User: The target is a DUF2294 domain-containing protein from Bacillales, and the binder is an antibody Fv, with each chain numbered sequentially.
Target sequence: MKQVKINLPNLTDFEASQCTDTTRAASSGGMSIVNSVNGKRLTLNAIILDSLSHPDSIQIAYTEGVIAIAKNLGDKHTDYKLSKSGKMSVIYNTALVKEIVERYELDYSERTSLTFPVLETDENDGEVIVFIQMKSRVPEVENE
Starting heavy and light chains: VH: QVQLQESGAELVRPGASVKLSCKASGYDITEYWMNWVKQRPGQGLEWIGNIDAKLDIINYNQKFKDKATLTVDKSSNTAYIQLSSPTSEDSAVYYCTRSGLMGFYWGQGTTLTVSA VL: DIQLTQSPALMSASPGEKVTMTCSASSSILFMYWYQQKPRSSPKPWIYLTPLLYSGVPARFSGSGSGTSYSLTISSMEAEDAATYYCQQQDKLPVTFGGGTKLELK

Predicted complex (target, then binder):
Amino acid sequence: MKQVKINLPNLTDFEASQCTDTTRAASSGGMSIVNSVNGKRLTLNAIILDSLSHPDSIQIAYTEGVIAIAKNLGDKHTDYKLSKSGKMSVIYNTALVKEIVERYELDYSERTSLTFPVLETDENDGEVIVFIQMKSRVPEVENE
Amino acid sequence: QVQLQESGAELVRPGASVKLSCKASGYDITEYWMNWVKQRPGQGLEWIGNIDAKLDIINYNQKFKDKATLTVDKSSNTAYIQLSSPTSEDSAVYYCTRSGLMGFYWGQGTTLTVSA
Amino acid sequence: DIQLTQSPALMSASPGEKVTMTCSASSSILFMYWYQQKPRSSPKPWIYLTPLLYSGVPARFSGSGSGTSYSLTISSMEAEDAATYYCQQQDKLPVTFGGGTKLELK
């Protein structure tokens, strides 16, 4: 798997777009969060699953604007069991979806599903961690 | 395992250009930014600059742009810093570091002593 | 340049005490990084992306903050925690470090 090298020079460049092109950011697609009256779930695409070597479960940690996903983030993290759905995997968990929606103030007024890209993958003592971009890091730019 | 092995301690006279090395193992040096950081005895940390060896991009801290030259030899997976016209103010430990979203991974440091 | 100001520059704590040190940024940043350095050693990664602990870092450590105000907390001081702690930002070039907080065992 190719790692996307990120130049971390300043906040404006890092937050240029939530949807960066494939030459400067992780591949398209990633994690989807479905928040509908008929069901609430978190979906991981094949790229995320391949990076994690197709685990049975994952752990999730939050930062400002970024979610970390790994097989193991530590003893204090919840193990979320994955159910297979084609080439994707799904977590059916209403509390988890609500937690993410509230933390990142996600707007479902005009849709039931939002998709967030992989920002980067990395290793920590042999454990692969996948980082998901939850917020654009580009400040709103007025027309100039 | 990821390792950054820096060259051994150096003792140089003022004005004698010096080149320090940092050999990366356990990963391809072109996959991450390589940084250099200066630490004078009993003092804090100063970022000198970094290099992206895949895209040939180099960023310098303006304080060091006339002092330091950063290079990478891709075939040996080794980064270098060259210090021009050293003075006693350049006596310090020099670290190479690999950076990413998880922050800096540090080499062991190379002590440079510039004799007055 | 984003200046990082650490406070205090020097502090002491007895075993079992709660320790809090701060890092203030001259303008808003998204992510704070922390390193532990002991004498004659290179800095070690300690905390990344503000609250995330690097592998092997004891759970008594925590990182918090946002915008311009960040902190590192040790819930209960242990002897091995005596070290200098540096904060760092890499949101904007040049990468900058705080001046450090030296934590001594009392």
């Amino acid at each position: 798997m190719k790692q996307v090298k990120i130049n971390l020079p300043n906040l404006t460049d890092f937050e240029a777009s939530q949807c960066t092109d494939t030459t400067r950011a992780a591949s398209s697609g990633g994690m989807s969060i479905v928040n509908s009256v008929n069901g609430k779930r978190l979906t991981l695409n094949a790229i995320i699953l391949d990076s994690l070597s197709h685990p049975d479960s994952i752990q999730i940690a939050y930062t400002e604007g970024v979610i970390a996903i790994a097989k193991n983030l530590g003893d204090k993290h919840t193990d979320y069991k994955l159910s297979k759905s084609g080439k994707m995997s799904v977590i059916y968990n209403t509390a988890l979806v609500k937690e993410i929606v509230e933390r990142y103030e996600l707007d479902y007024s005009e849709r039931t599903s939002l998709t967030f890209p992989v920002l980067e993958t990395d290793e920590n003592d042999g454990e692969v961690i996948v980082f998901i971009q939850m917020k654009s890091r580009v400040p709103e730019v007025e027309n100039e | 395992q990821v390792q950054l092995q820096e060259s051994g301690a150096e003792l140089v006279r003022p004005g004698a250009s010096v080149k320090l090395s940092c050999k990366a193992s356990g990963y391809d040096i072109t996959e991450y930014w390589m940084n250099w950081v200066k630490q004078r005895p009993g003092q804090g940390l100063e970022w000198i600059g970094n290099i992206d060896a895949k895209l040939d991009i180099i960023n310098y801290n303006q304080k060091f742009k006339d002092k330091a030259t950063l290079t990478v030899d891709k075939s040996s997976n080794t980064a270098y810093i060259q210090l021009s016209s050293p003075t006693s103010e350049d006596s310090a430990v020099y670290y190479c570091t690999r950076s990413g979203l998880m922050g800096f991974y540090w080499g062991q440091g190379t002590t440079l002593t510039v004799s007055a | 340049d984003i200046q990082l100001t650490q406070s205090p520059a020097l502090m002491s704590a007895s075993p079992g005490e709660k320790v809090t040190m701060t890092c203030s940024a001259s303008s808003s940043i998204l992510f704070m990084y922390w390193y532990q350095q002991k004498p004659r050693s290179s800095p070690k990664p300690w905390i990344y992306l503000t609250p995330l602990l690097y592998s092997g870092v004891p759970a008594r450590f925590s990182g918090s903050g946002s915008g311009t105000s960040y902190s590192l907390t040790i819930s209960s001081m242990e002897a091995e925690d005596a070290a200098t702690y540096y904060c760092q930002q890499q949101d904007k070039l040049p990468v900058t470090f705080g001046g450090g907080t030296k934590l001594e065992l009392k």
Every structure and every binding outcome discussed here is computed, not measured, so each one should be read as a prediction.
The starting design is the first parent. True or false: the heavy Leu55→Arg mutant, changed in CDR-H2, would outperform it in binding the target.

Expert: True, it is predicted to outperform the parent, and it becomes the new parent. The contacts only partly show why. Leu55 has no steady contact with the target, and Arg55 does little more than graze the target's Asn7. The pose shifts, though, and two aromatic residues gain partners: heavy Trp33 now packs against the target's Pro9, and light Phe31 against its Leu11. Any benefit may therefore be indirect.

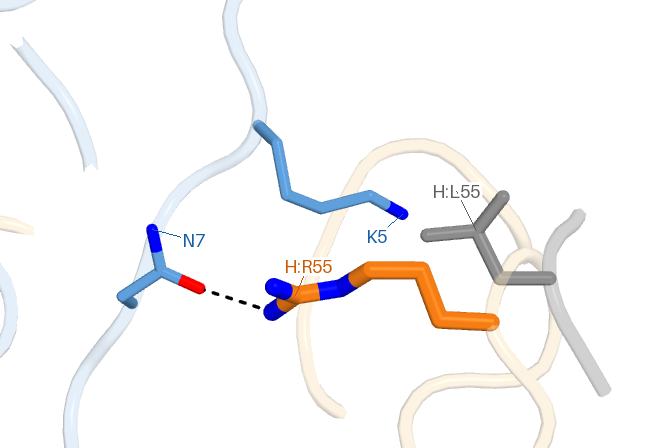
Heavy Leu55→Arg near the target's Lys5 and Asn7, with the old side chain in gray, the new one in orange and the target's residues in blue. Here and below, any dashes link polar atoms that lie close in one sampled model; a bond that most other predictions lack is treated as absent in the text.

User: Next is heavy Asn35→Tyr, in CDR-H1. Would that substitution likely compromise the hold of the binder on the target?

Expert: Unlikely; the predicted hold stays about the same, and the parent is kept. Neither Asn35 nor Tyr35 makes a steady contact with the target, so a large aromatic ring here adds nothing visible to the interface. The pose does move, and light Ser55 loses its hydrogen bond to the target's Asp125. That loss seems to cost little.

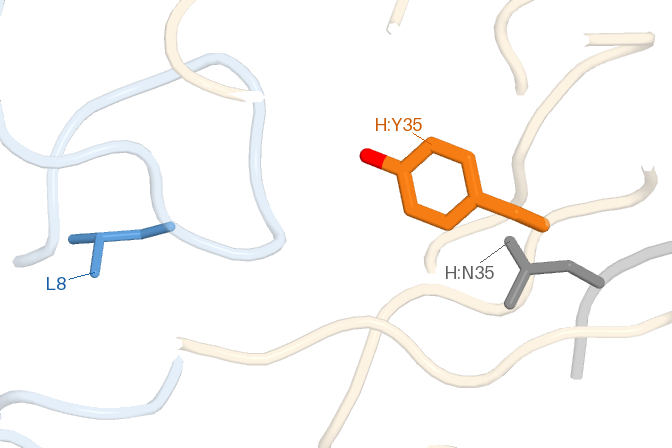
Heavy Asn35→Tyr, shown with the target's Leu8.

User: Does heavy Gly100→Asp, in CDR-H3, bring about stronger binding than the parent's?

Expert: No, binding is predicted to weaken greatly, so the parent stands. Gly100 has no side chain and only brushes the target's Leu8 and Glu120. With Asp100, the model no longer settles on a trustworthy pose, so there are no new contacts to read. A plausible reason is that this tight spot has little room for a side chain, and a negative one beside Glu120 is an especially poor match.

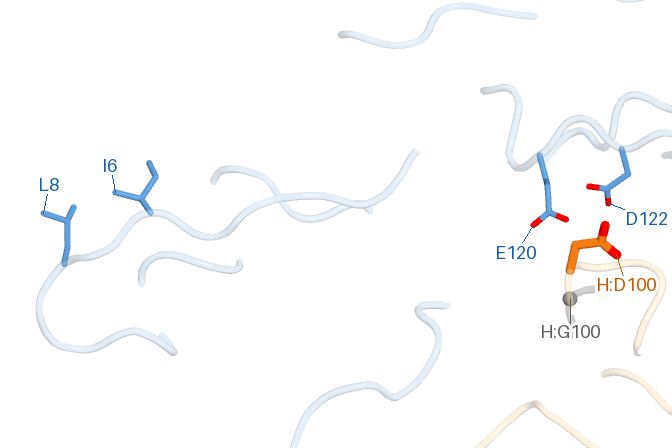
Heavy Gly100→Asp, shown with the target's Ile6, Leu8, Glu120 and Asp122.

User: Could you say whether heavy Asn50→Ser, in CDR-H2, is a favourable change for binding the target?

Expert: Neutral: it is predicted to be neither favourable nor harmful, and the parent is unchanged. Asn50 lies at the edge of the interface, just reaching the target's Pro9, and the smaller Ser50 has no steady contact at all. The pose also shifts, and heavy Trp33 loses its packing on Asn7 and Pro9, while light Phe31 loses Leu11. Since the prediction hardly changes, those contacts are probably not essential.

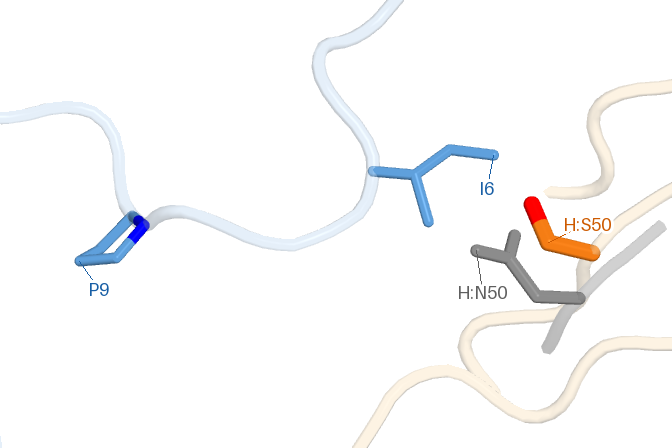
Heavy Asn50→Ser, shown with the target's Ile6 and Pro9.

User: Were the binder to carry light Phe31→Lys, in CDR-L1, how would it fare against the target relative to the parent?

Expert: Likely much worse, by this prediction, and the parent is retained. Phe31 lays its ring against the target's Leu11 and Glu64. Lys31 leaves the model without a reliable pose, so its own contacts can't be described. On charge alone, lysine might seem a good partner for Glu64. The likelier problem is that the position needs the broad, aromatic surface that lysine lacks.

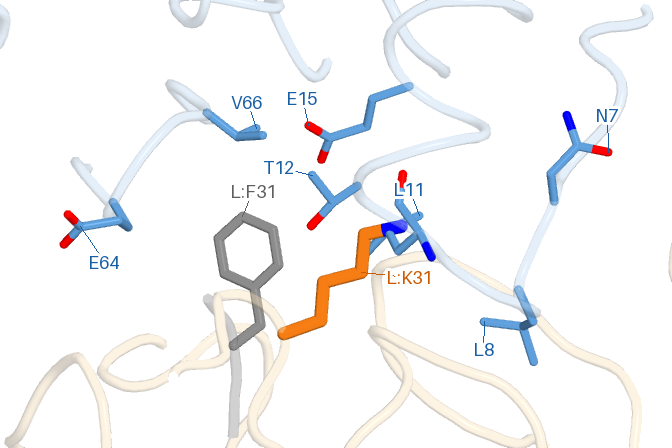
Light Phe31→Lys laid onto the earlier design's pose, with the target's Asn7, Leu8, Leu11, Thr12, Glu15, Glu64 and Val66.

User: Now a double mutant: heavy Tyr32→Arg + light Phe31→Tyr, one substitution in CDR-H1 and one in CDR-L1. What is the net effect on binding when the parent is altered this way?

Expert: A net gain in predicted binding, and this mutant becomes the new parent. Tyr32 made only slight contact with the target's Lys5 and Asp122. Arg32 forms salt bridges with Glu120 and Asp122, and its side chain hydrogen-bonds to the backbone of Thr121. Tyr31 still packs on Glu64, and its side chain adds a hydrogen bond to the backbone of Gly65, though the contact with Leu11 is gone. Heavy Trp33 also loses Asn7. A positive charge facing two acidic residues probably helps, as may a ring that can also hydrogen-bond, but the pair was tested together, so neither substitution can be credited alone.

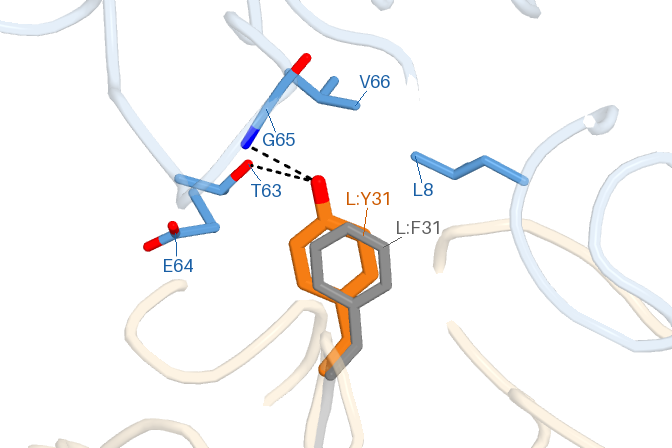
Light Phe31→Tyr, with the old binder laid onto the new pose, beside the target's Leu8, Thr63, Glu64, Gly65 and Val66.

User: True or false: light Ser55→Arg, in CDR-L2, would outperform this new parent in binding the target.

Expert: False, it is predicted to underperform, so the parent stays. Ser55 packs on the target's Asn124. Arg55 sits against Glu127 instead, and the Asn124 contact disappears as the pose shifts. An arginine near a glutamate sounds attractive, but no salt bridge appears in the model, and the new contact probably doesn't repay the lost one.

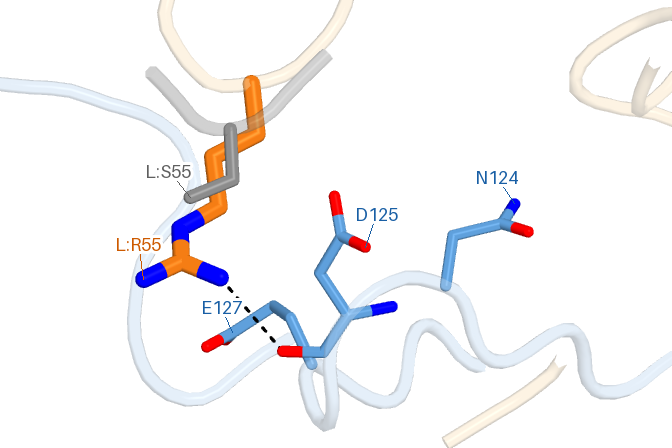
Light Ser55→Arg, shown with the target's Asn124, Asp125 and Glu127.

User: Would heavy Gly100→Tyr + heavy Leu101→Tyr, neighbours in CDR-H3, likely compromise the hold of the binder on the target?

Expert: Yes, the hold is predicted to be badly compromised, and the parent is kept. Gly100 merely skims the target's Glu120, but Leu101 is central: it packs on Leu119, Glu120 and Phe131, and its backbone hydrogen-bonds to Glu120. With both tyrosines, no dependable pose emerges. The added bulk probably doesn't fit, which agrees with the poor prediction for Asp100, but this mutant can't show how much of the harm comes from each position.

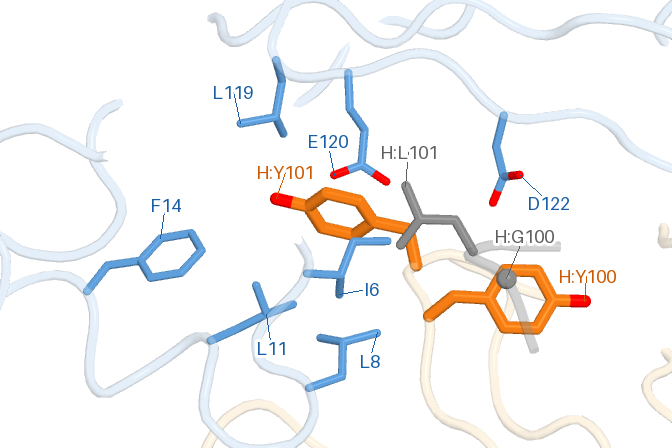
Heavy Gly100→Tyr + heavy Leu101→Tyr, shown with the target's Ile6, Leu8, Leu11, Phe14, Leu119, Glu120 and Asp122.

User: Does light Pro51→His, in CDR-L2, bring about stronger binding than the parent's?

Expert: Yes, stronger binding is predicted, and this mutant becomes the new parent. Pro51 has only light contact with the target's Tyr62 and Thr63. The side chain of His51 makes a hydrogen bond to the backbone of Tyr62, and after a shift in pose light Tyr31 also packs on Thr63. The likely advantage is that histidine brings a polar side chain able to hydrogen-bond, which proline's cannot do.

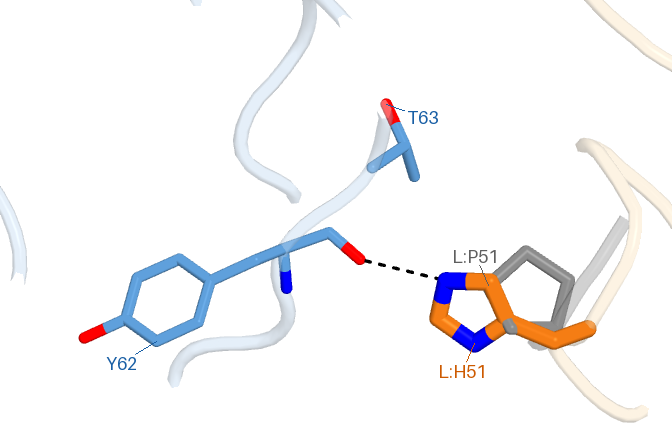
Light Pro51→His, shown with the target's Tyr62 and Thr63.

User: Is heavy Asn50→Leu + light Leu49→Ala, which pairs a CDR-H2 change with a CDR-L2 one, a favourable change for binding the target?

Expert: No, it is predicted to be strongly unfavourable, and the parent remains. Leu50 gains only a marginal touch on the target's Ile6. On the light chain, Leu49 packs on Thr63 and Phe131, whereas the smaller Ala49 keeps just a trace of Thr63. Elsewhere, heavy Ile57 picks up Val4, but light Tyr31 loses Glu64. Lost greasy surface at position 49 is a reasonable suspect, though the paired test can't separate it from the change at position 50.

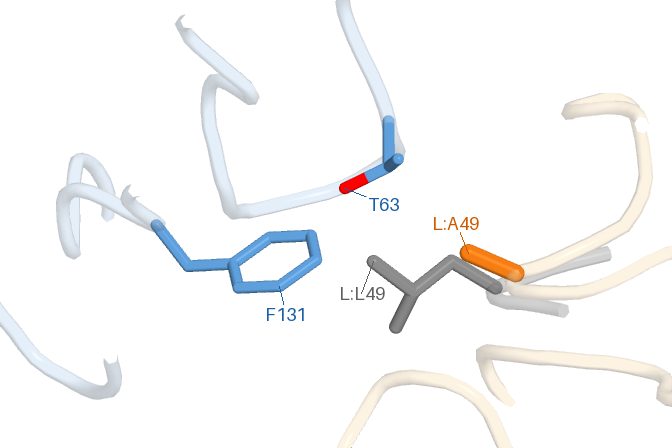
Light Leu49→Ala from the double mutant, shown with the target's Thr63 and Phe131.

User: Back to light Ser55→Arg, this time on the parent that carries His51. Were the binder to carry it, how would it fare?

Expert: Likely on par with the parent, by this prediction, so the parent is not replaced. Ser55 again starts out packed on the target's Asn124. This time Arg55 keeps that contact, adds Asp125 and Glu127, and hydrogen-bonds to Asn124 through its backbone. Holding on to Asn124 may be why the substitution does better here than on the earlier parent, yet the extra contacts bring no predicted gain.

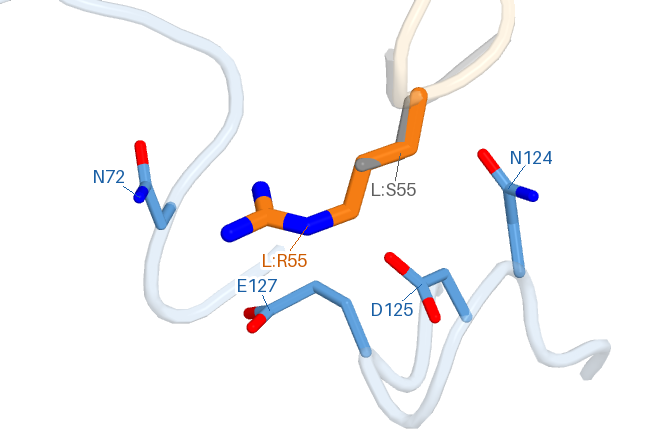
Light Ser55→Arg on the later parent, shown with the target's Asn72, Asn124, Asp125 and Glu127.

User: What is the net effect on binding when the parent is altered to give light Asp91→Tyr + light Leu93→Tyr, both in CDR-L3?

Expert: A net loss in predicted binding; the parent stays. Asp91 forms a salt bridge with the target's Arg137. Tyr91 gives that up for faint contacts with Asn7, Asn10 and Val138. Leu93 only grazes Pro9, while Tyr93 packs on Asn7. Light Leu52 also loses Thr63 as the pose shifts. Losing the charge pair is the likeliest cause, but the two substitutions were not tested apart.

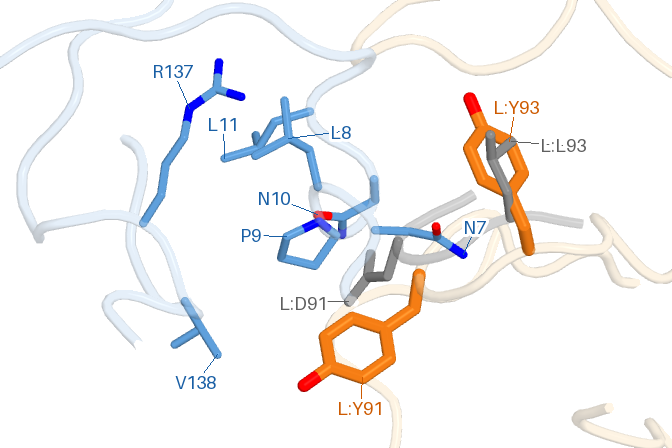
Light Asp91→Tyr + light Leu93→Tyr, shown with the target's Asn7, Leu8, Pro9, Asn10, Leu11, Arg137 and Val138.

User: True or false: the light Tyr54→His mutant, changed in CDR-L2, would outperform the parent in binding the target.

Expert: False; the two are predicted to tie, and the parent is kept. Tyr54 packs on the target's Asn124, and the smaller His54 reaches it only weakly. The pose adjusts, and the reduced contact makes no clear difference, so this tyrosine probably contributes little.

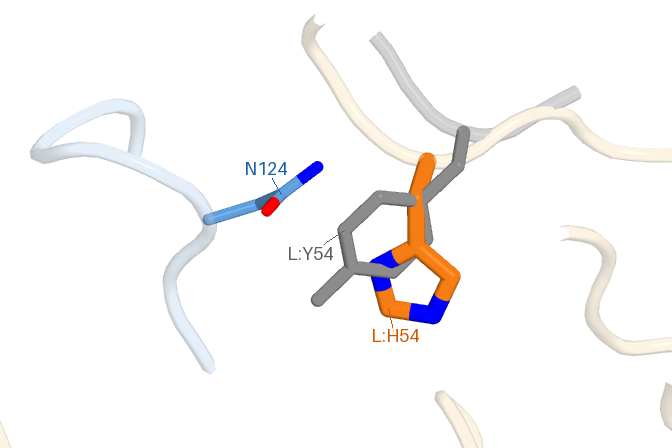
Light Tyr54→His, shown with the target's Asn124.

User: Would light Ser55→Pro likely compromise the hold of the binder on the target?

Expert: Yes, the hold is predicted to be severely compromised, and the parent is retained. Ser55 packs on the target's Asn124, while Pro55 has no steady contact. In the shifted pose, heavy Met102 loses Asn124 too. Proline's rigidity may suit this loop poorly, whereas the flexible Arg55 could at least keep Asn124 on this same parent.

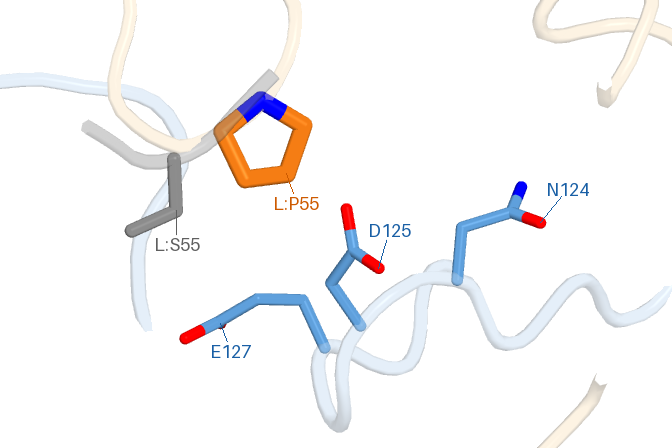
Light Ser55→Pro, shown with the target's Asn124, Asp125 and Glu127.

User: Which design is the best overall, then?

Expert: It is the parent that has stood since light Pro51→His. It carries heavy Tyr32→Arg and Leu55→Arg, plus light Phe31→Tyr and Pro51→His, and its predicted binding is far better than that of the starting design.
Final heavy and light chains: VH: QVQLQESGAELVRPGASVKLSCKASGYDITERWMNWVKQRPGQGLEWIGNIDAKRDIINYNQKFKDKATLTVDKSSNTAYIQLSSPTSEDSAVYYCTRSGLMGFYWGQGTTLTVSA VL: DIQLTQSPALMSASPGEKVTMTCSASSSILYMYWYQQKPRSSPKPWIYLTHLLYSGVPARFSGSGSGTSYSLTISSMEAEDAATYYCQQQDKLPVTFGGGTKLELK

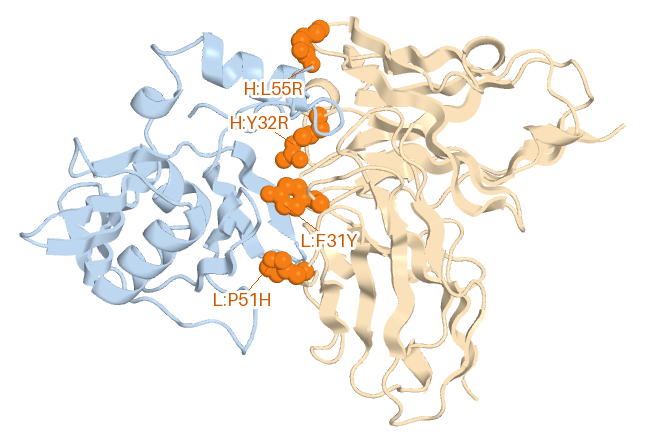
The whole final complex, with the target in pale blue, the binder in pale orange and the side chains that differ from the start as orange spheres.

User: What does this target want from a binder?

Expert: The predictions favour three things.

First, match its charges. The target's Glu120 and Asp122 suit positive side chains: heavy Arg98 pairs with Asp122 throughout, and heavy Arg32 reaches both, though Arg32 was tested only alongside light Tyr31. On the other side, light Asp91 pairs with Arg137 and seems worth keeping, with the caution that its replacement was tested together with a change at position 93.

Second, cover the greasy patch around Leu119, Ile129 and Phe131. Heavy Leu101 and Met102 and light Leu49 do this with hydrophobic side chains. Replacing Leu101 or Leu49 went with large predicted losses, but always in double mutants.

Third, use the edge formed by Tyr62, Thr63, Glu64 and Gly65. Light position 31 wants an aromatic ring, with tyrosine part of a successful pair and lysine a poor choice. Light His51 adds a hydrogen bond where proline could not.

As for what to avoid, keep heavy Gly100 free of a side chain, since both mutants that added one were predicted to do far worse. Keep proline out of light position 55; serine suits it, and arginine is at best neutral. Heavy Asn35 and light Tyr54 tolerated the single substitutions tried, as did heavy Asn50 with serine, so they look like less promising places to seek gains. Heavy Arg55 is predicted to help, but its contacts don't clearly say why.